# Shaping a nanobody against a PqqD family protein

The target, a PqqD family protein from Microbacterium esteraromaticum: MSDTLHPHPLCGVFDDGAELYVARLPDGPILALDEVSALIWRSAAYGSRADVVARVVEATGEAPEAVRPYIDAFLDDLVSRGLLVVTPGV

The starting nanobody: QVQLVESGGGLVQPGGRLRLSCAASGFPASLYSTQWYRQSPGTERELVAAISALGGRTDYGDSVKGRFTISRDNAKTTVYLEMNSLKPEDTATYYCSARALGQRYWGRGTQVTVSS

The site was a largely helical surface, where the target's Val36, Val67, Tyr70 and Phe74 offered nonpolar contacts alongside the acidic Asp34, Glu35 and Glu62. Of the nanobody's binding loops, CDR1 started out against target Glu62, Val67 and Tyr70, CDR2 around Glu35, and CDR3 against Glu19, Tyr70 and Phe74.

All structures and binding effects here were computed, not measured. Residues are numbered sequentially along each chain, not by an antibody scheme. Each mutant was built on, and compared with, the best design so far, called the working design.

## 1. Pro28Ser and Leu31Met

With Pro28Ser and Leu31Met in CDR1, predicted affinity decreased relative to the starting nanobody. Ser28 gained a backbone hydrogen bond to target Tyr70 but gave up proline's contact with Val67. Met31 kept target Val67 and also reached Val36 and Val56. Losing proline's rigidity may have outweighed these additions, though neither mutation was tried alone.

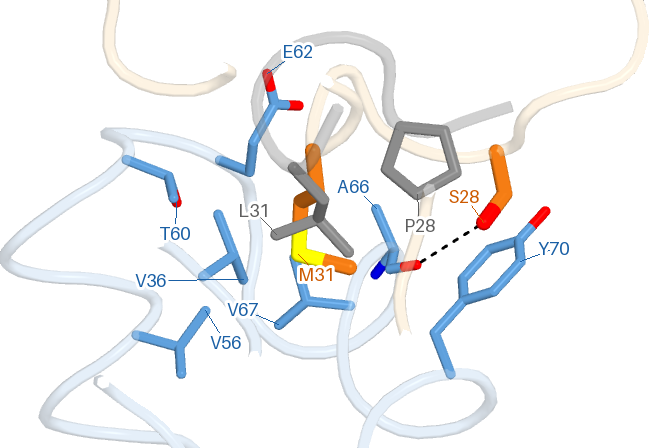
Pro28Ser and Leu31Met, with old side chains in gray, new ones in orange, and target residues including Val36, Val67 and Tyr70 in blue. In every panel, a dashed line is a polar contact in that particular model; the text goes by what most predictions agree on, which may be fewer bonds.

## 2. Tyr32Met and Ala100Arg

According to the model, Tyr32Met in CDR1 with Ala100Arg in CDR3 likely diminished binding. Met32 lost tyrosine's faint contact with target Tyr70. Arg100 only grazed target Asp34 and Tyr70, so its new charge found no salt bridge. Binder Leu101 did gain a backbone hydrogen bond to target Asp34, apparently too little to compensate.

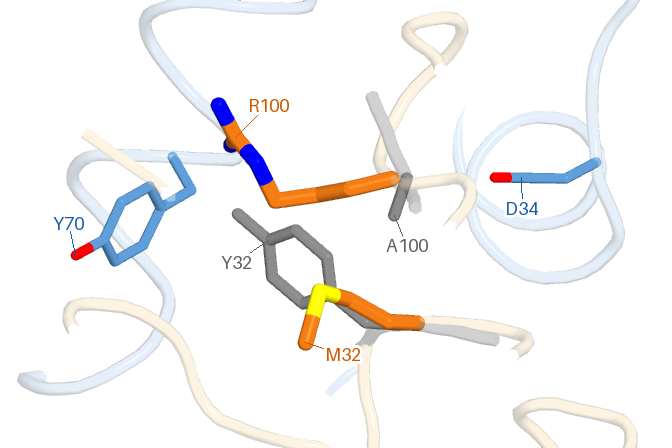
Tyr32Met and Ala100Arg beside target Asp34 and Tyr70.

## 3. Leu101Phe

The nanobody with Leu101Phe was expected to bind more avidly, and it became the working design. In CDR3, leucine had rested against target Tyr70 and Phe74. Phenylalanine kept both, reached Ile40 and made a backbone hydrogen bond to Ser37. The larger ring probably filled this aromatic, nonpolar patch more completely. Elsewhere, binder Leu31 met target Tyr70, and binder Arg99 formed a salt bridge with target Asp34.

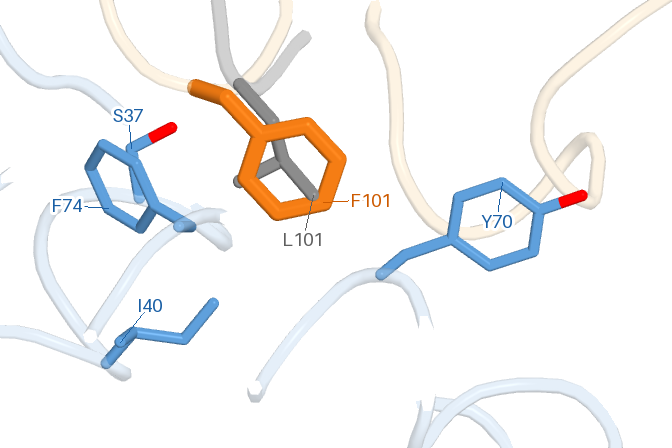
Leu101Phe among target Ser37, Ile40, Tyr70 and Phe74.

## 4. Gly55Arg and Gly102Leu

Adding Gly55Arg and Gly102Leu was predicted to make the nanobody bind more strongly, and both were carried forward. In CDR2, where glycine had made no lasting contact, Arg55 lay against target Glu35 and hydrogen-bonded to it through the backbone. In CDR3, Leu102 turned a glancing approach into packing against the target's Leu31, Phe74 and Arg81.

Both side chains plausibly covered unused surface, so neither could take sole credit. The gain came despite binder Arg99 losing its salt bridge to target Asp34.

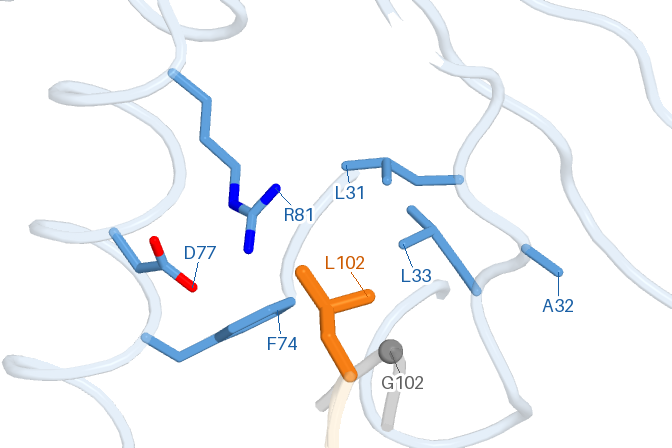
Gly102Leu with target residues including Leu31, Phe74 and Arg81.

## 5. Leu54Glu

Computed binding strength for Leu54Glu seemed lower than for the working design. This CDR2 position kept its backbone hydrogen bond to target Glu35 and traded contact with Val36 for Ala59. It also placed a negative charge next to that same glutamate, making repulsion a likely cause.

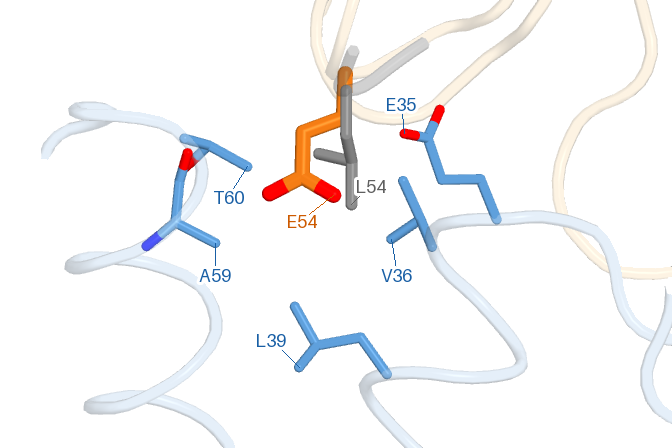
Leu54Glu near target Glu35, Val36, Leu39 and Ala59.

## 6. Gly26Asp

In the model, Gly26Asp appeared to leave the nanobody worse at binding. The CDR1 glycine had only brushed target Tyr70, while aspartate made a backbone hydrogen bond to it. Farther away, binder Leu102 lost contact with target Arg81. That loss, or a need for glycine's flexibility in the loop, may explain the decline.

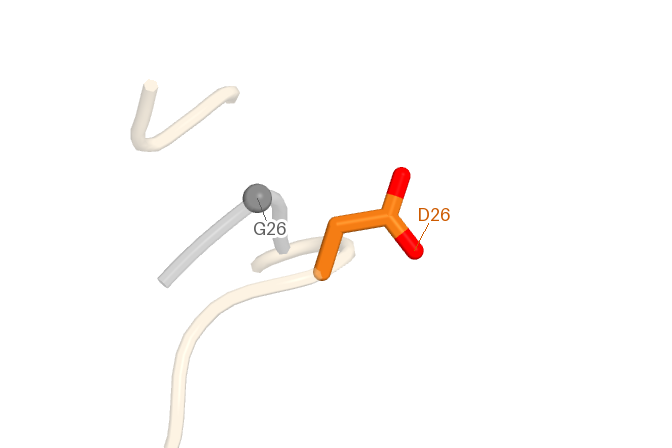
Gly26Asp, with no target residue near enough to be drawn.

## 7. Ser33Leu and Leu54Ile

With Ser33Leu and Leu54Ile, predicted affinity fell below that of the working design. Neither serine nor leucine at CDR1 position 33 engaged the target steadily. Ile54 preserved leucine's contacts with target Glu35 and Val36 and added Ala59. However, binder Phe27 lost its packing against target Tyr70, as did binder Ser30 against target Thr60 and Glu62, suggesting that CDR1 had been unsettled.

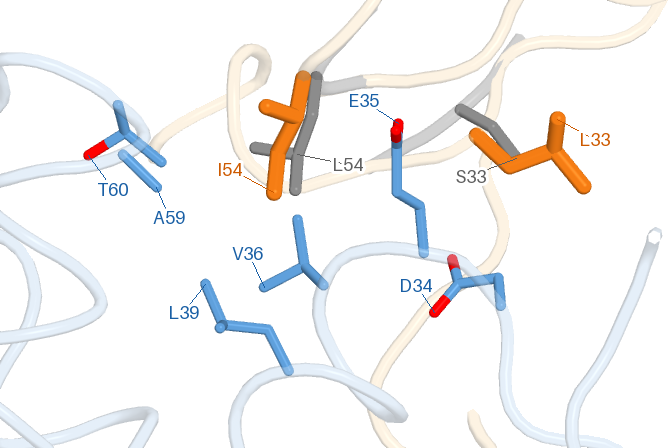
Ser33Leu and Leu54Ile with target Asp34, Glu35, Val36 and Ala59.

## 8. Gly26Phe and Phe27Tyr

The model indicated that Gly26Phe with Phe27Tyr likely diminished binding greatly. Phe26 took over the contact with target Tyr70 that Phe27 had made, while Tyr27 lay against target Ala66. In CDR2, binder Arg55 lost its hold on target Glu35. The extra bulk in CDR1 may have shifted how the whole nanobody sat.

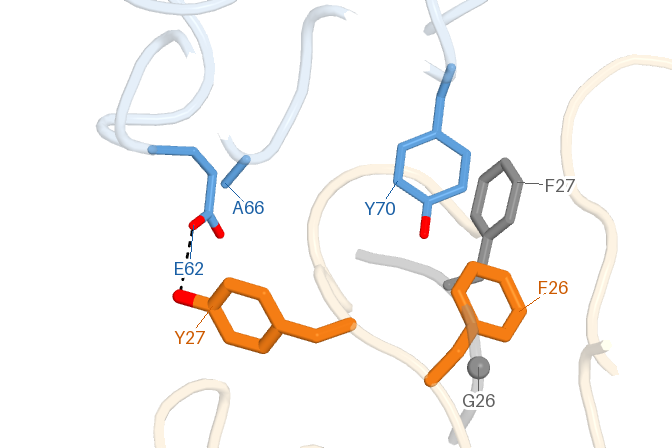
Gly26Phe and Phe27Tyr beside target Glu62, Ala66 and Tyr70.

## 9. Tyr32Leu and Ser52Thr

The mutant with Tyr32Leu and Ser52Thr was expected to bind more avidly, and it became the working design. Thr52 in CDR2 kept serine's hydrogen bond to target Glu35 and added packing against it, presumably through its extra methyl group. Position 32 made no stable contact before or after, but could have acted indirectly on loop shape.

Neighboring residues also gained: binder Ser33 hydrogen-bonded to target Asp34, and binder Leu31 and Leu54 reached target Val36 and Ala59, respectively. Which mutation was responsible remained open.

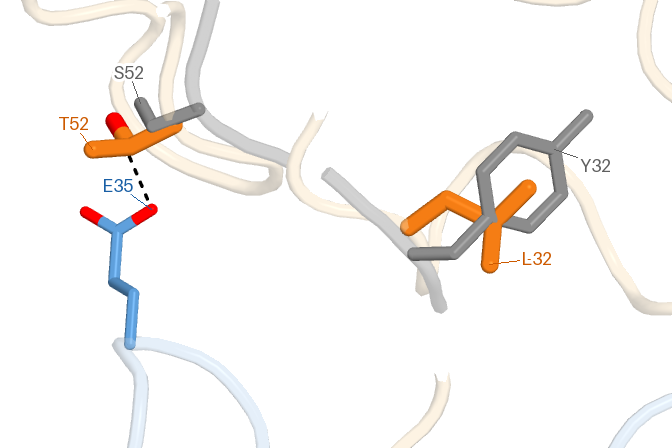
Tyr32Leu and Ser52Thr with target Glu35.

## 10. Phe27Leu and Phe101Ile

Introducing Phe27Leu and Phe101Ile was predicted to make binding much weaker. Leu27 still touched target Tyr70, while Ile101 kept target Tyr70 and Phe74 but fell short of Ile40. Binder Pro28 and Ser33 also lost their respective contacts with target Val67 and Asp34. Smaller aliphatic side chains seemed a poor substitute for one or both rings.

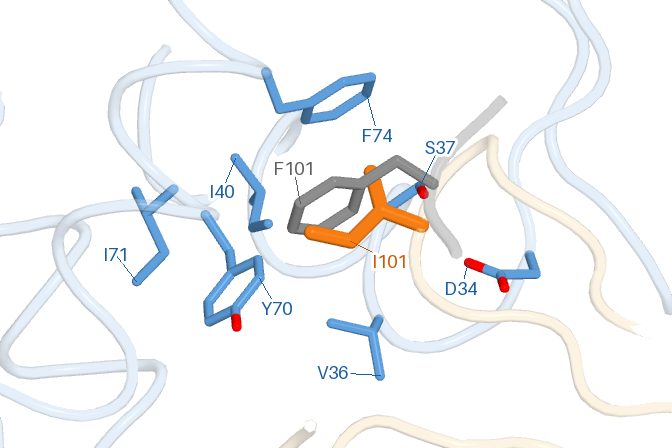
Phe101Ile among target residues including Ile40, Tyr70 and Phe74.

## 11. Arg99His and Phe101Val

Modelled binding for Arg99His with Phe101Val seemed far weaker than for the working design. In CDR3, His99 exchanged arginine's hydrogen bond to the backbone of target Ala32 for one to Asp34. Val101 retained only target Phe74, losing Ile40 and Tyr70. Valine was probably too small for the patch, although the histidine may have contributed.

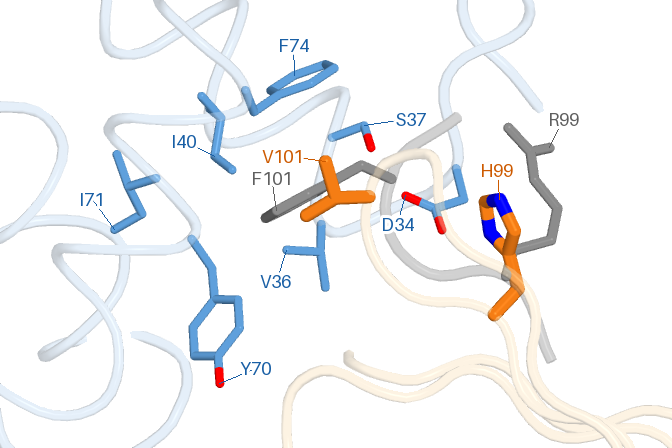
Arg99His and Phe101Val with target Asp34, Ile40, Tyr70 and Phe74.

## 12. Ser30Thr and Arg99Lys

In the model, Ser30Thr and Arg99Lys left binding about the same, and the working design stayed unchanged. Thr30 in CDR1 reproduced serine's packing against target Thr60 and Glu62 and its hydrogen bond to Glu62. Lys99, like arginine, bonded to the backbone of target Ala32. These conservative swaps apparently preserved the useful chemistry.

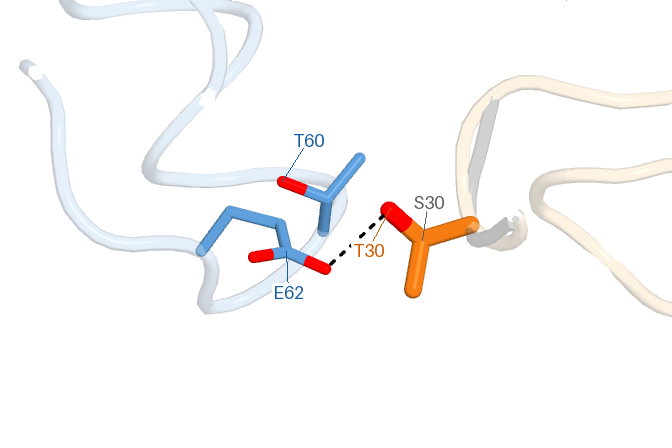
Ser30Thr beside target Thr60 and Glu62.

## 13. Thr52Ile and Leu54Gln

With Thr52Ile and Leu54Gln, predicted affinity decreased. Ile52 still touched target Glu35 but had no hydroxyl to bond with it. Gln54 merely skimmed target Ala59, where leucine had also covered Glu35, Val36 and Leu39. The backbone hydrogen bonds from binder positions 53 to 55 to target Glu35 disappeared too, suggesting that the pair had loosened CDR2.

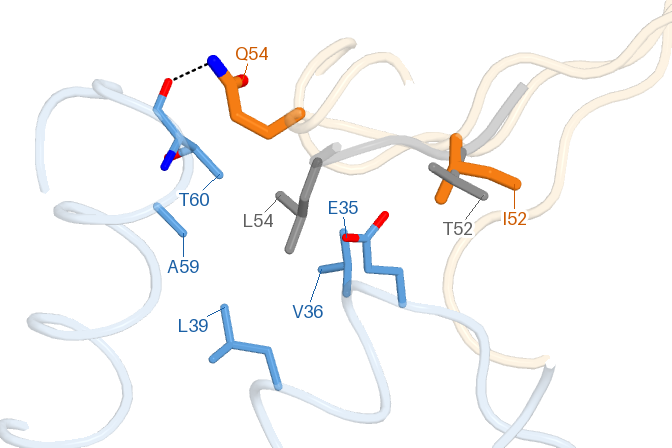
Thr52Ile and Leu54Gln near target Glu35, Val36, Leu39 and Ala59.

## 14. Ser33Ala and Phe101Tyr

By the model's account, Ser33Ala with Phe101Tyr likely weakened binding sharply. Ala33 lost serine's hydrogen bond to target Asp34. Tyr101 kept phenylalanine's contacts, added target Val36 and hydrogen-bonded to the backbone of Tyr70, yet binder Arg55 let go of target Glu35. The missing serine hydroxyl, the cost of burying tyrosine's hydroxyl, or both could have been responsible.

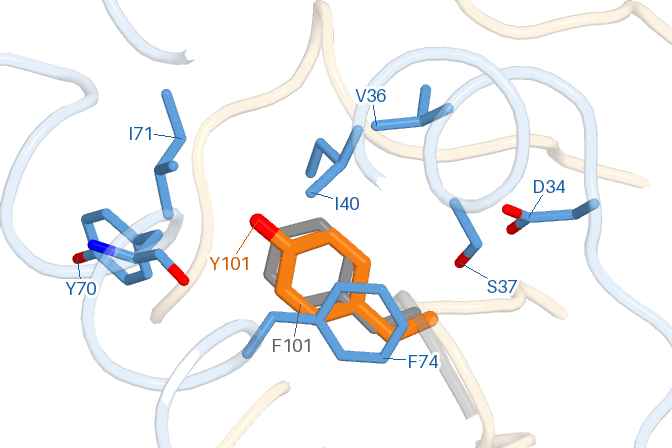
Phe101Tyr among target Val36, Ile40, Tyr70 and Phe74.

## 15. Phe101Asn

The nanobody with Phe101Asn was expected to bind far less avidly than the working design. The ring's packing against target Ile40, Tyr70 and Phe74 gave way to marginal contacts with Tyr70, Ala73, Phe74 and Asp77. This single mutation isolated the importance of position 101, where a small polar amide probably left the hydrophobic patch unfilled.

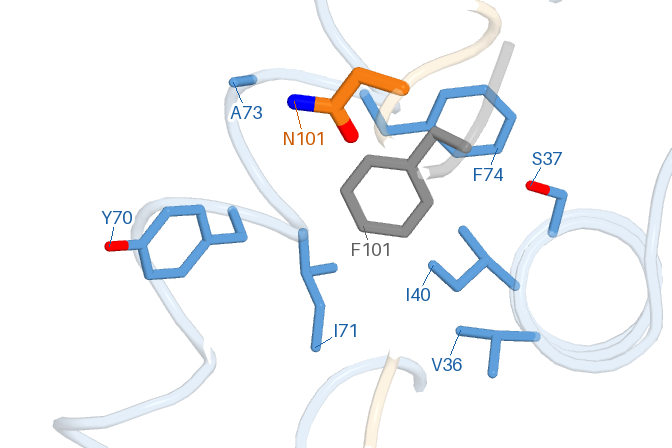
Phe101Asn with target Ile40, Tyr70, Ala73 and Phe74.

## 16. Leu102Ile

Leu102Ile was predicted to make the nanobody bind less strongly. Isoleucine kept the target's Leu31 and Phe74 but lost Arg81. Since the two side chains are the same size, shape was the likely difference: isoleucine branches closer to the backbone.

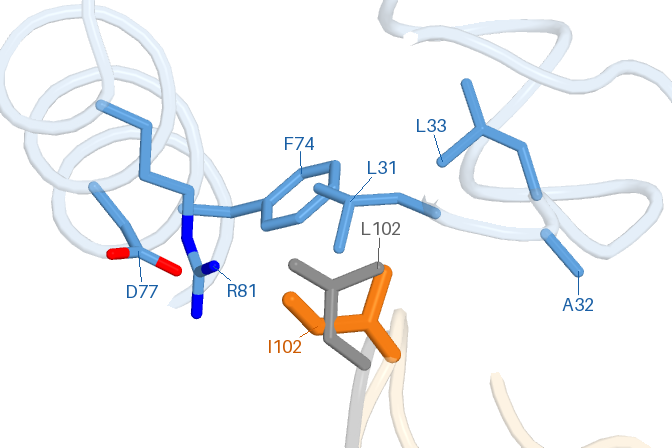
Leu102Ile beside target Leu31, Phe74 and Arg81.

## The best design

The best design was mutant 9, carrying Tyr32Leu, Ser52Thr, Gly55Arg, Leu101Phe and Gly102Leu. It was predicted to bind far better than the starting nanobody, with a confidently modelled interface.

Its sequence: QVQLVESGGGLVQPGGRLRLSCAASGFPASLLSTQWYRQSPGTERELVAAITALRGRTDYGDSVKGRFTISRDNAKTTVYLEMNSLKPEDTATYYCSARAFLQRYWGRGTQVTVSS

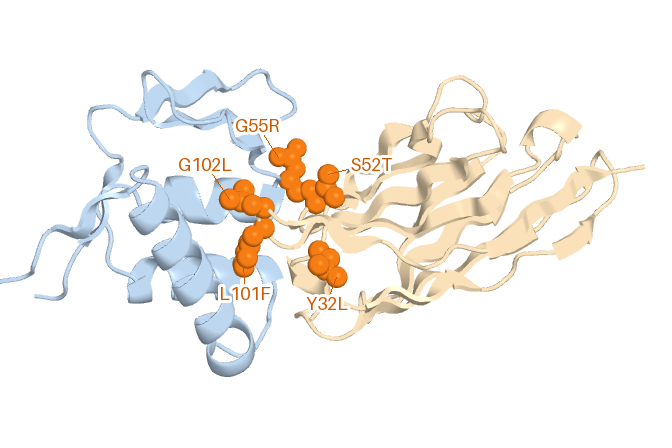
The final complex, with the target in pale blue, the nanobody in pale orange and the mutated side chains as orange spheres.

## What this target wants from a binder

In CDR3, the predictions favored hydrophobic side chains of a particular shape: phenylalanine at 101 against target Ile40, Tyr70 and Phe74, and leucine at 102 against target Leu31, Phe74 and Arg81. Leucine or asparagine at 101 and isoleucine at 102 did worse. Mutants with isoleucine, valine or tyrosine at 101 did far worse, though each carried another mutation.

In CDR2, they favored surrounding target Glu35 with a hydroxyl at 52 and backbone hydrogen bonds from 53 to 55, with Leu54 covering the adjacent nonpolar surface. Arg55 belonged to a favorable pair, while a negative charge at 54 was disfavored.

In CDR1, they favored keeping Gly26, Phe27, Pro28 and Leu31 near target Val67 and Tyr70, with small hydroxyl side chains at binder positions 30 and 33 facing target Glu62 and Asp34. Across the loops, new contacts often failed to improve predicted binding when established ones were lost elsewhere.